The starting design is a helical minibinder of 90 residues, modelled against an acylphosphatase from Novosphingobium.

Target sequence: MVQCCRVVISGRVQGVFFREWTVGVARELGVTGWVRNCSDGTVEVKAMGAPHLLDQFTARLREGSPASQVTAVQVESPAPEDFRGSSRRQTV

Starting design: MTPEEFARLMKRRYERLAAEDPSSLEAYAYGQIWGFYALRGHPPSPEELLREQGREGLLRALDEEIRDTGAPDGKEALRIAKEIVEREFQ

Predicted complex (target, then binder):
């Protein structure tokens, strides 16, 4: 069964290539979706996959990219369908 | 200087400064530069390595990150990172 989640990551997470790192982790795990920088300084991810892969994926997001400092990870499931930000996106 | 030599220098400076003051903008800037290299594997060819990970490739990546970064401290650190690259990546 495929599920969706929305993840909001806070901390020193922009300008540290977090989006690129997130795409790499998603490809490694077989999770699809997108990632974007938000104007408030957070990173937002929408991810789709098997529940156990989403659990592994969100655990990896708590580690963060090299030189990042993650202070919070908020997970919602199921993810809202309407999140279209003004920030650039990368498909996960 | 090769991209590999520059990456090692940036990693060393990041590690020293982050141990001393992890919240400083200077530590952040070195971390942004080192993070660029830490995520990237070896490109297939020397031409790709120099184009993508040399001075000009790194400056292009930093410019893109400045445009995409909403956090003010992250954006300011990226400007400092550009100055470091322009001054030191020879």
């Amino acid at each position: 069964m495929v599920q969706c989640c929305r993840v909001v990551i806070s901390g020193r997470v922009q300008g540290v290539f977090f989006r690129e790192w997130t795409v790499g982790v998603a490809r490694e795990l077989g999770v699809t979706g997108w990632v974007r920088n938000c104007s408030d300084g957070t990173v937002e991810v929408k991810a789709m996959g098997a529940p156990h892969l989403l659990d592994q994926f969100t655990a990896r997001l708590r580690e963060g990219s090299p030189a990042s400092q993650v202070t919070a990870v908020q997970v919602e499931s199921p993810a809202p369908e309407d999140f279209r930000g003004s920030s650039r996106r990368q498909t996960v | 200087m090769t991209p590999e030599e520059f990456a090692r220098l940036m990693k060393r400076r990041y590690e020293r400064l982050a141990a001393e003051d992890p919240s400083s903008l200077e530590a952040y800037a070195y971390g942004q530069i080192w993070g660029f290299y830490a995520l990237r594997g070896h490109p297939p060819s020397p031409e790709e390595l120099l184009r993508e990970q040399g001075r000009e490739g790194l400056l292009r990546a930093l410019d893109e990150e400045i445009r995409d970064t909403g956090a003010p401290d992250g954006k300011e650190a990226l400007r400092i990172a550009k100055e470091i690259v322009e001054r030191e990546f020879q």

The binder's second and fourth helices flank the target loop running from Gln14 to Phe17. Binder Phe36, Leu39 and Glu65 surround target Phe17, while binder Glu65 and Asp68 form salt bridges with target Arg19. Binder Tyr14, Trp34 and Ala38 cover target Pro66 and Ala67, and the backbones of binder loops hydrogen-bond to target Arg12, Gln14 and Gln69. Every structure here, and every gain, loss or tie, is computed rather than measured.

## Round 1: position 41

Problem: Is the G41R variant predicted to bind more strongly than the starting design?

Solution: Yes, stronger, and it becomes the running best. Neither glycine nor arginine makes steady contact from this loop, so any effect is probably indirect. Elsewhere, binder Ser24 gains a backbone hydrogen bond to target Arg12, and binder Gln32 settles against target Gly15.

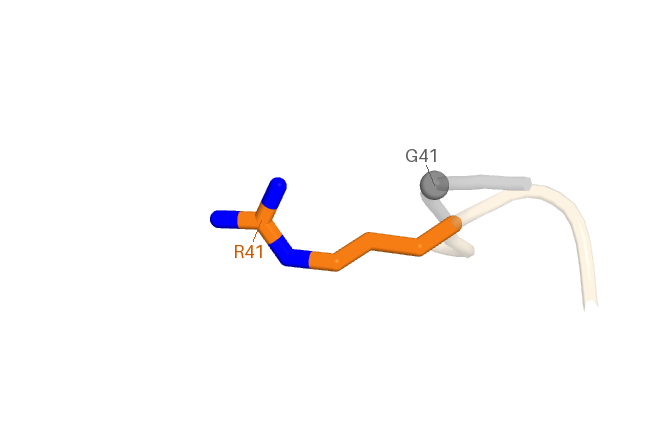
G41R, with the old side chain gray and the new one orange; target residues, blue in close-ups, are too distant to appear. These views use one predicted model apiece and draw its polar contacts as dashes; the discussion ignores those that don't recur across predictions.

## Round 2: position 36

Problem: Does F36I improve predicted binding?

Solution: No, it is far worse, and Phe36 stays. Isoleucine still reaches target Phe17 from helix 2, but a branched aliphatic group probably fits that ring less well than another ring does. Binder Ser24 also loses its bond to target Arg12.

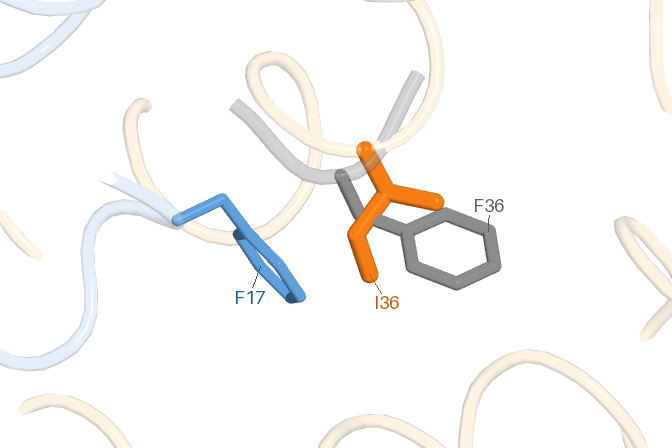
F36I beside target Phe17.

## Round 3: position 65

Problem: Is E65K better, worse or tied in the prediction?

Solution: Far worse, so it is dropped. Both side chains lie against target Phe17, but lysine trades the salt bridge with target Arg19 for one with Glu20. Its positive charge now sits near Arg19, a repulsion that may outweigh the new pairing.

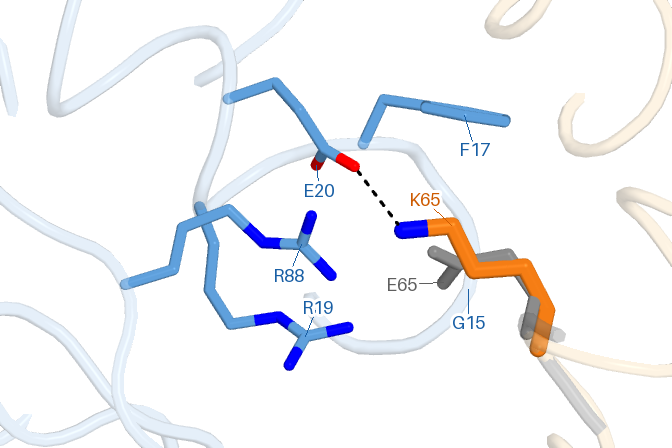
E65K with target Gly15, Phe17, Arg19, Glu20 and Arg88.

## Round 4: position 32

Problem: Does Q32S gain or lose predicted affinity against the running best?

Solution: It gains a great deal and is carried forward. Glutamine rests against target Gly15 from helix 2, whereas serine hydrogen-bonds to that residue's backbone. Binder Glu65 and Leu78 now reach Gly15 too, and binder Leu62 meets target Phe17. The shorter side chain seems to let the target loop nestle deeper.

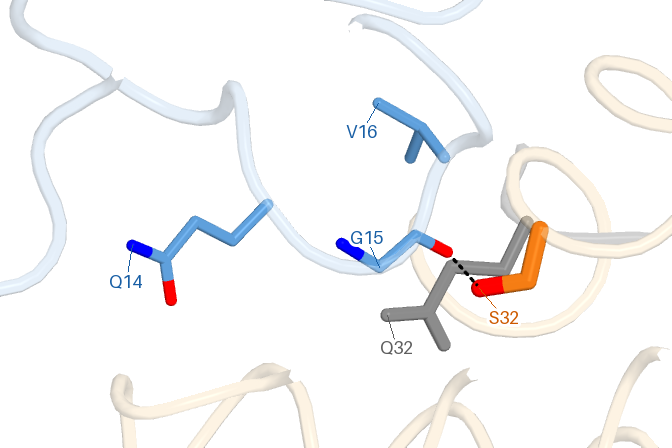
Q32S with target Gln14, Gly15 and Val16.

## Round 5: position 36

Problem: Is F36Y a stronger binder than the running best in the model?

Solution: No, about equivalent, and it is not kept. Tyrosine preserves the contact with target Phe17. Set beside the isoleucine result, this suggests that the aromatic ring matters and an added hydroxyl is tolerated.

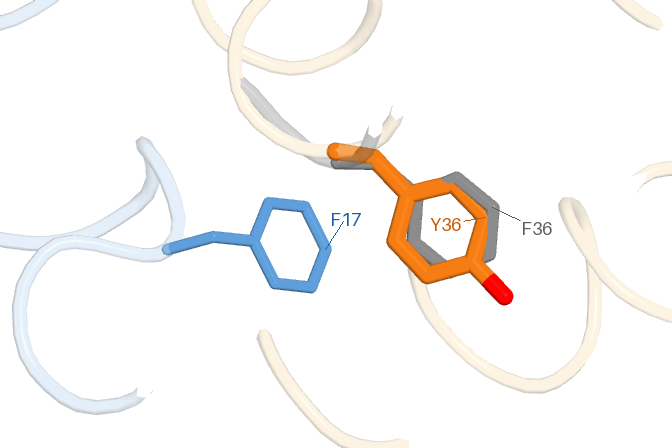
F36Y beside target Phe17.

## Round 6: positions 23, 35 and 78

Problem: Does S23N/G35S/L78A make predicted binding go up?

Solution: No, it goes down, and the set is discarded. Binder Asn23 keeps the backbone bond to target Arg12. Ser35 hydrogen-bonds to the backbone of target Ala67, which glycine only grazes, but Ala78 loses leucine's contact with target Gly15. Lost packing or crowding could be responsible, though the substitutions cannot be judged separately.

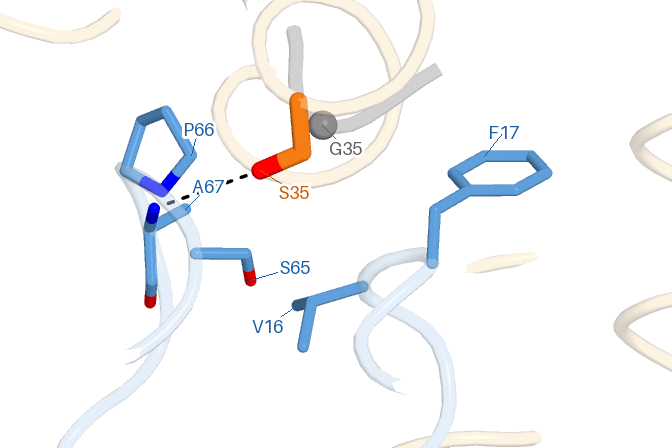
G35S with target Val16, Phe17, Ser65, Pro66 and Ala67.

## Round 7: positions 36, 39 and 68

Problem: Does the model rate F36Y/L39F/D68W better, worse or tied?

Solution: Tied, so the running best stands. Binder Tyr36 and Phe39 maintain the contacts with target Phe17 and Trp21, respectively. Trp68 gives up aspartate's salt bridges to target Arg19 and Arg88, but still leans on Arg19 and keeps the backbone bond to target Asn37. Those bridges may be dispensable, or other changes may compensate.

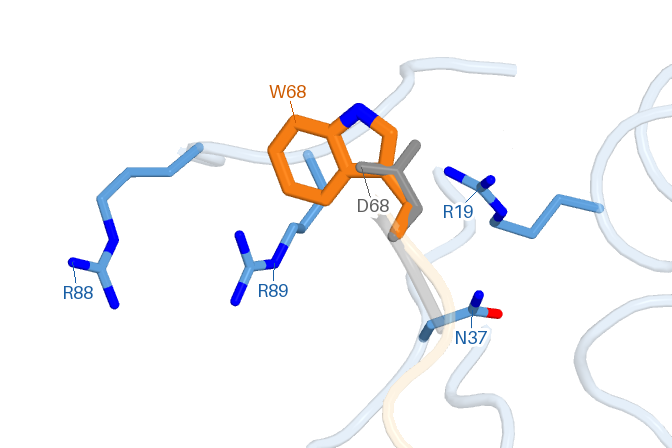
D68W with target Arg19, Asn37, Arg88 and Arg89.

## Round 8: position 36

Problem: Is F36G expected to gain or lose affinity?

Solution: It loses heavily and is set aside. Without a side chain, the position hardly reaches target Phe17, which supports the case for a ring here. Glycine may also loosen helix 2.

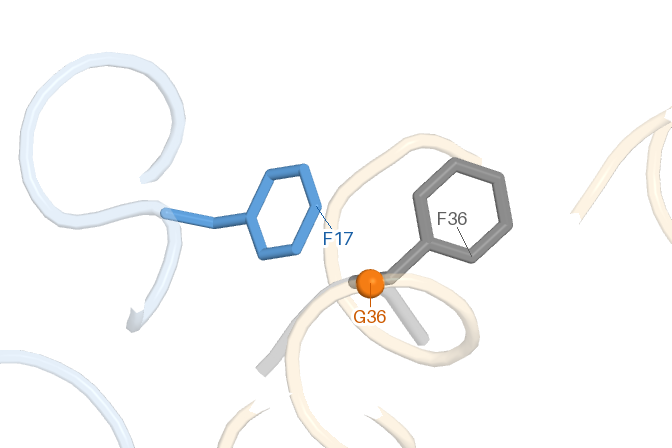
F36G beside target Phe17.

## Round 9: position 27

Problem: Is A27D predicted to bind more tightly than the running best?

Solution: No, about equally, and Ala27 remains. Alanine only brushes target Arg12 from helix 2, while aspartate forms a salt bridge with it. However, binder Ser23 loses its backbone bond to the same arginine, so the two effects may cancel.

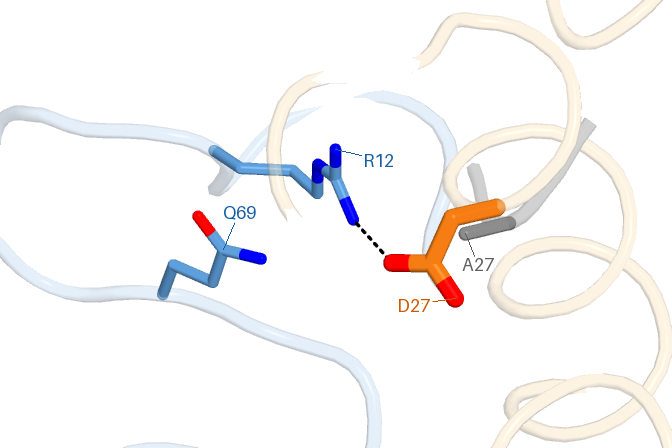
A27D with target Arg12 and Gln69.

## Round 10: position 65

Problem: Does E65Q help computed binding?

Solution: No, it stays about the same, and Glu65 is retained. Glutamine loses the salt bridge to target Arg19 and the contact with Gly15, but stays against Phe17 and hydrogen-bonds to Glu20. A neutral polar group apparently suits this mixed-charge patch where lysine does not.

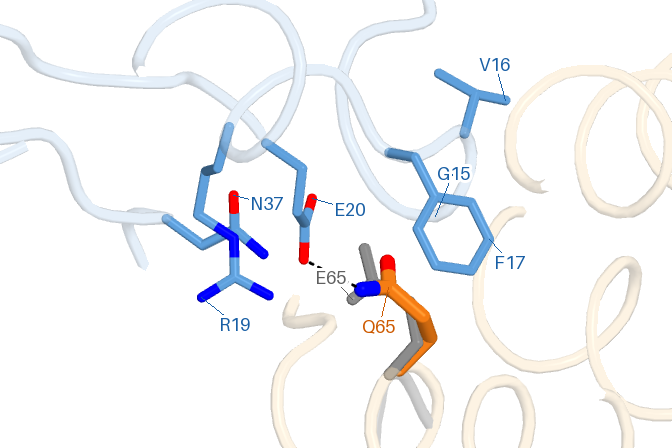
E65Q with target Gly15, Val16, Phe17, Arg19, Glu20 and Asn37.

## Round 11: position 38

Problem: Is the prediction for A38G better, worse or a tie?

Solution: A tie, and it is not adopted. Removing the methyl group from helix 2 ends this residue's contact with target Pro66. That contact may be minor, or offset by gains such as a salt bridge between binder Arg40 and target Glu28.

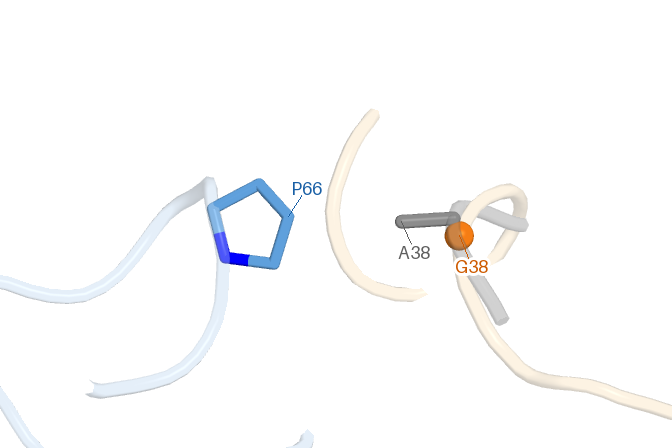
A38G beside target Pro66.

## Round 12: positions 27, 62 and 68

Problem: Does A27Y/L62V/D68N gain or lose modelled affinity?

Solution: It loses a great deal and is dropped. Binder Tyr27 still only skims target Arg12, and Val62 still meets target Phe17. Asn68 forfeits the salt bridges to target Arg19 and Arg88 while bonding to the Thr91 backbone. Binder Pro22 and Ser23 also lose their backbone bonds to the target. Since round 7 tolerates losing the bridges, this detached loop is a plausible cause, but no single substitution can be blamed.

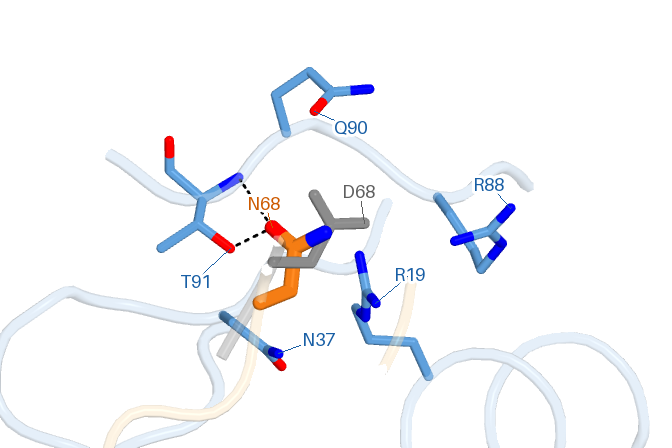
D68N with target Arg19, Asn37, Arg88, Gln90 and Thr91.

## Round 13: positions 22, 23 and 65

Problem: Is P22S/S23D/E65P a stronger predicted binder than the running best?

Solution: No, far weaker, and it is abandoned. The variant cannot be placed reliably on the target, so its contacts are unknown. The substitutions alter the binder loop that holds target Arg12 and Gln69, and put a helix-breaking proline where helix 4 faces target Phe17 and Arg19. Either could be disruptive.

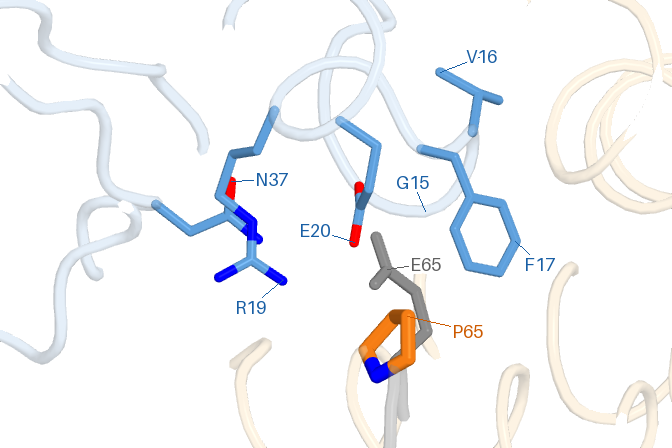
E65P laid onto the earlier design's pose, with target Gly15, Val16, Phe17, Arg19, Glu20 and Asn37.

## Round 14: positions 39, 69 and 74

Problem: Does L39V/T69S/G74A raise predicted binding?

Solution: Yes, it goes up, and all three substitutions enter the running best. Binder Val39 keeps leucine's contact with target Trp21 and adds Glu20. Ser69, like threonine, only grazes the target. Ala74 reaches target Gln14, where glycine has no steady contact, and may also steady helix 5. The credit belongs to the set.

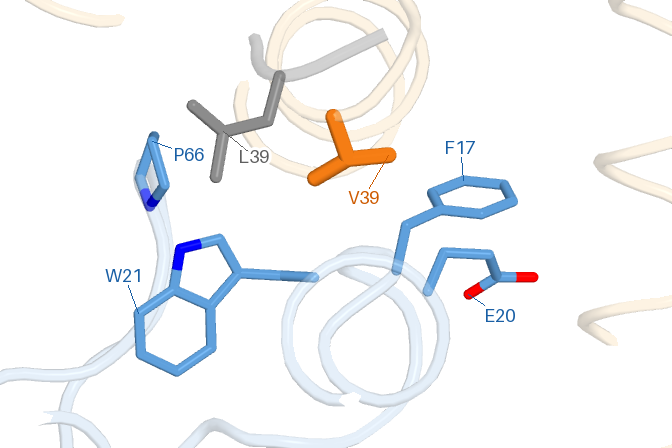
L39V with target Phe17, Glu20, Trp21 and Pro66.

## Round 15: position 65

Problem: On this new background, is E65Q computed to be better, worse or tied?

Solution: Tied again, so Glu65 stays. Glutamine gives up the salt bridge to target Arg19, but replaces a like-charge encounter with target Glu20 by a hydrogen bond. The trade appears roughly even.

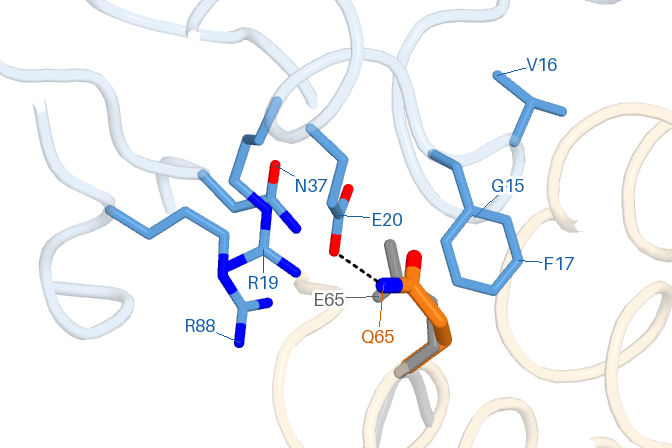
E65Q with target Gly15, Val16, Phe17, Arg19, Glu20, Asn37 and Arg88.

## Round 16: position 14

Problem: Does Y14H gain or lose predicted affinity?

Solution: Neither; it is roughly conserved, and Tyr14 is kept. Both rings rest against target Ala67 from helix 1, so the smaller one seems sufficient.

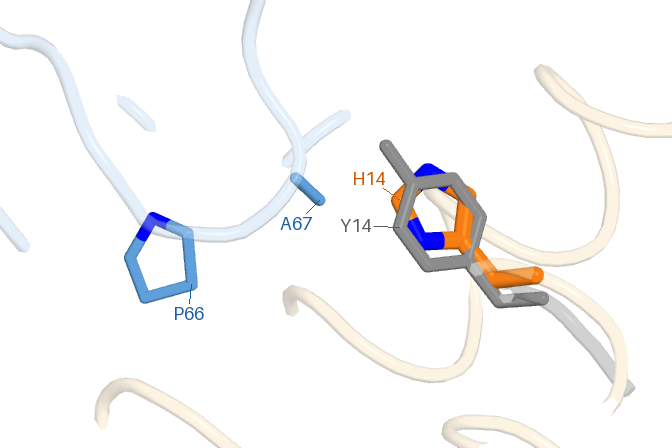
Y14H with target Pro66 and Ala67.

## Round 17: positions 31, 35 and 78

Problem: Is G31Y/G35W/L78N modelled as stronger than the running best?

Solution: No, far weaker, and it is discarded. Where the glycines make only glancing contact, binder Tyr31 presses against target Val16 and Ala67, and Trp35 against target Val16, Phe17, Trp21 and Ser65. Asn78 replaces leucine's packing at target Gly15 with a hydrogen bond. Meanwhile, binder Pro22 loses target Gln69 and binder Ala38 loses target Pro66. The bulky rings may wedge the surfaces apart, though losing Leu78 could also contribute.

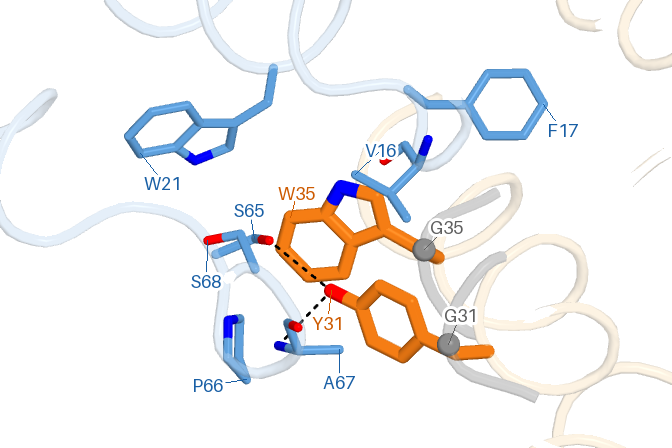
G35W and G31Y with target Val16, Phe17, Trp21, Ser65, Pro66, Ala67 and Ser68.

## The final design

The best design overall comes from round 14 and carries Q32S/L39V/G41R/T69S/G74A. It is predicted to bind far better than the start, with a confidently modelled interface.

Final sequence: MTPEEFARLMKRRYERLAAEDPSSLEAYAYGSIWGFYAVRRHPPSPEELLREQGREGLLRALDEEIRDSGAPDAKEALRIAKEIVEREFQ

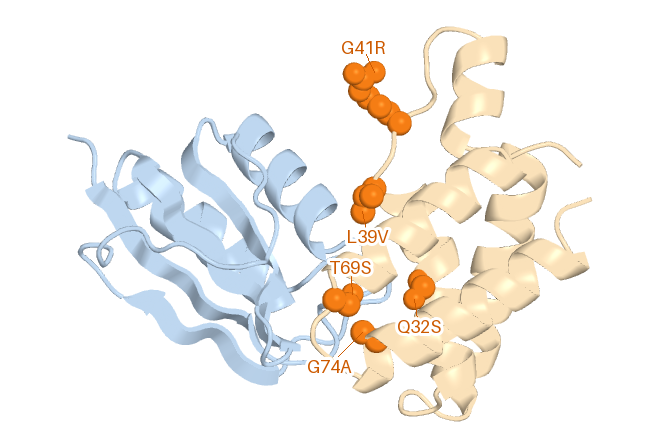
The final complex, with the target pale blue, the binder pale orange and the changed side chains as orange spheres.

## What this target wants

The predictions favor a close fit around the target loop from Gln14 to Phe17. Binder position 36 needs an aromatic ring against target Phe17, either phenylalanine or tyrosine, and position 32 does much better with a small serine than with glutamine beside target Gly15. Binder Tyr28, Val39, Leu62, Ala74 and Leu78 supply the surrounding packing, although none is tested alone. Arg41 is favored without any steady contact of its own.

Near target Arg19 and Glu20, binder position 65 accepts glutamate or glutamine. The backbone bonds from binder residues 22 and 23 to target Arg12 and Gln69 look worth preserving, while positions 14, 27 and 38 show some tolerance.

The predictions disfavor lysine at binder position 65 and isoleucine or glycine at 36. They also warn, through combined substitutions only, against proline at 65 and against enlarging Gly31 or Gly35 while replacing Leu78. Added contacts alone do not ensure better predicted binding.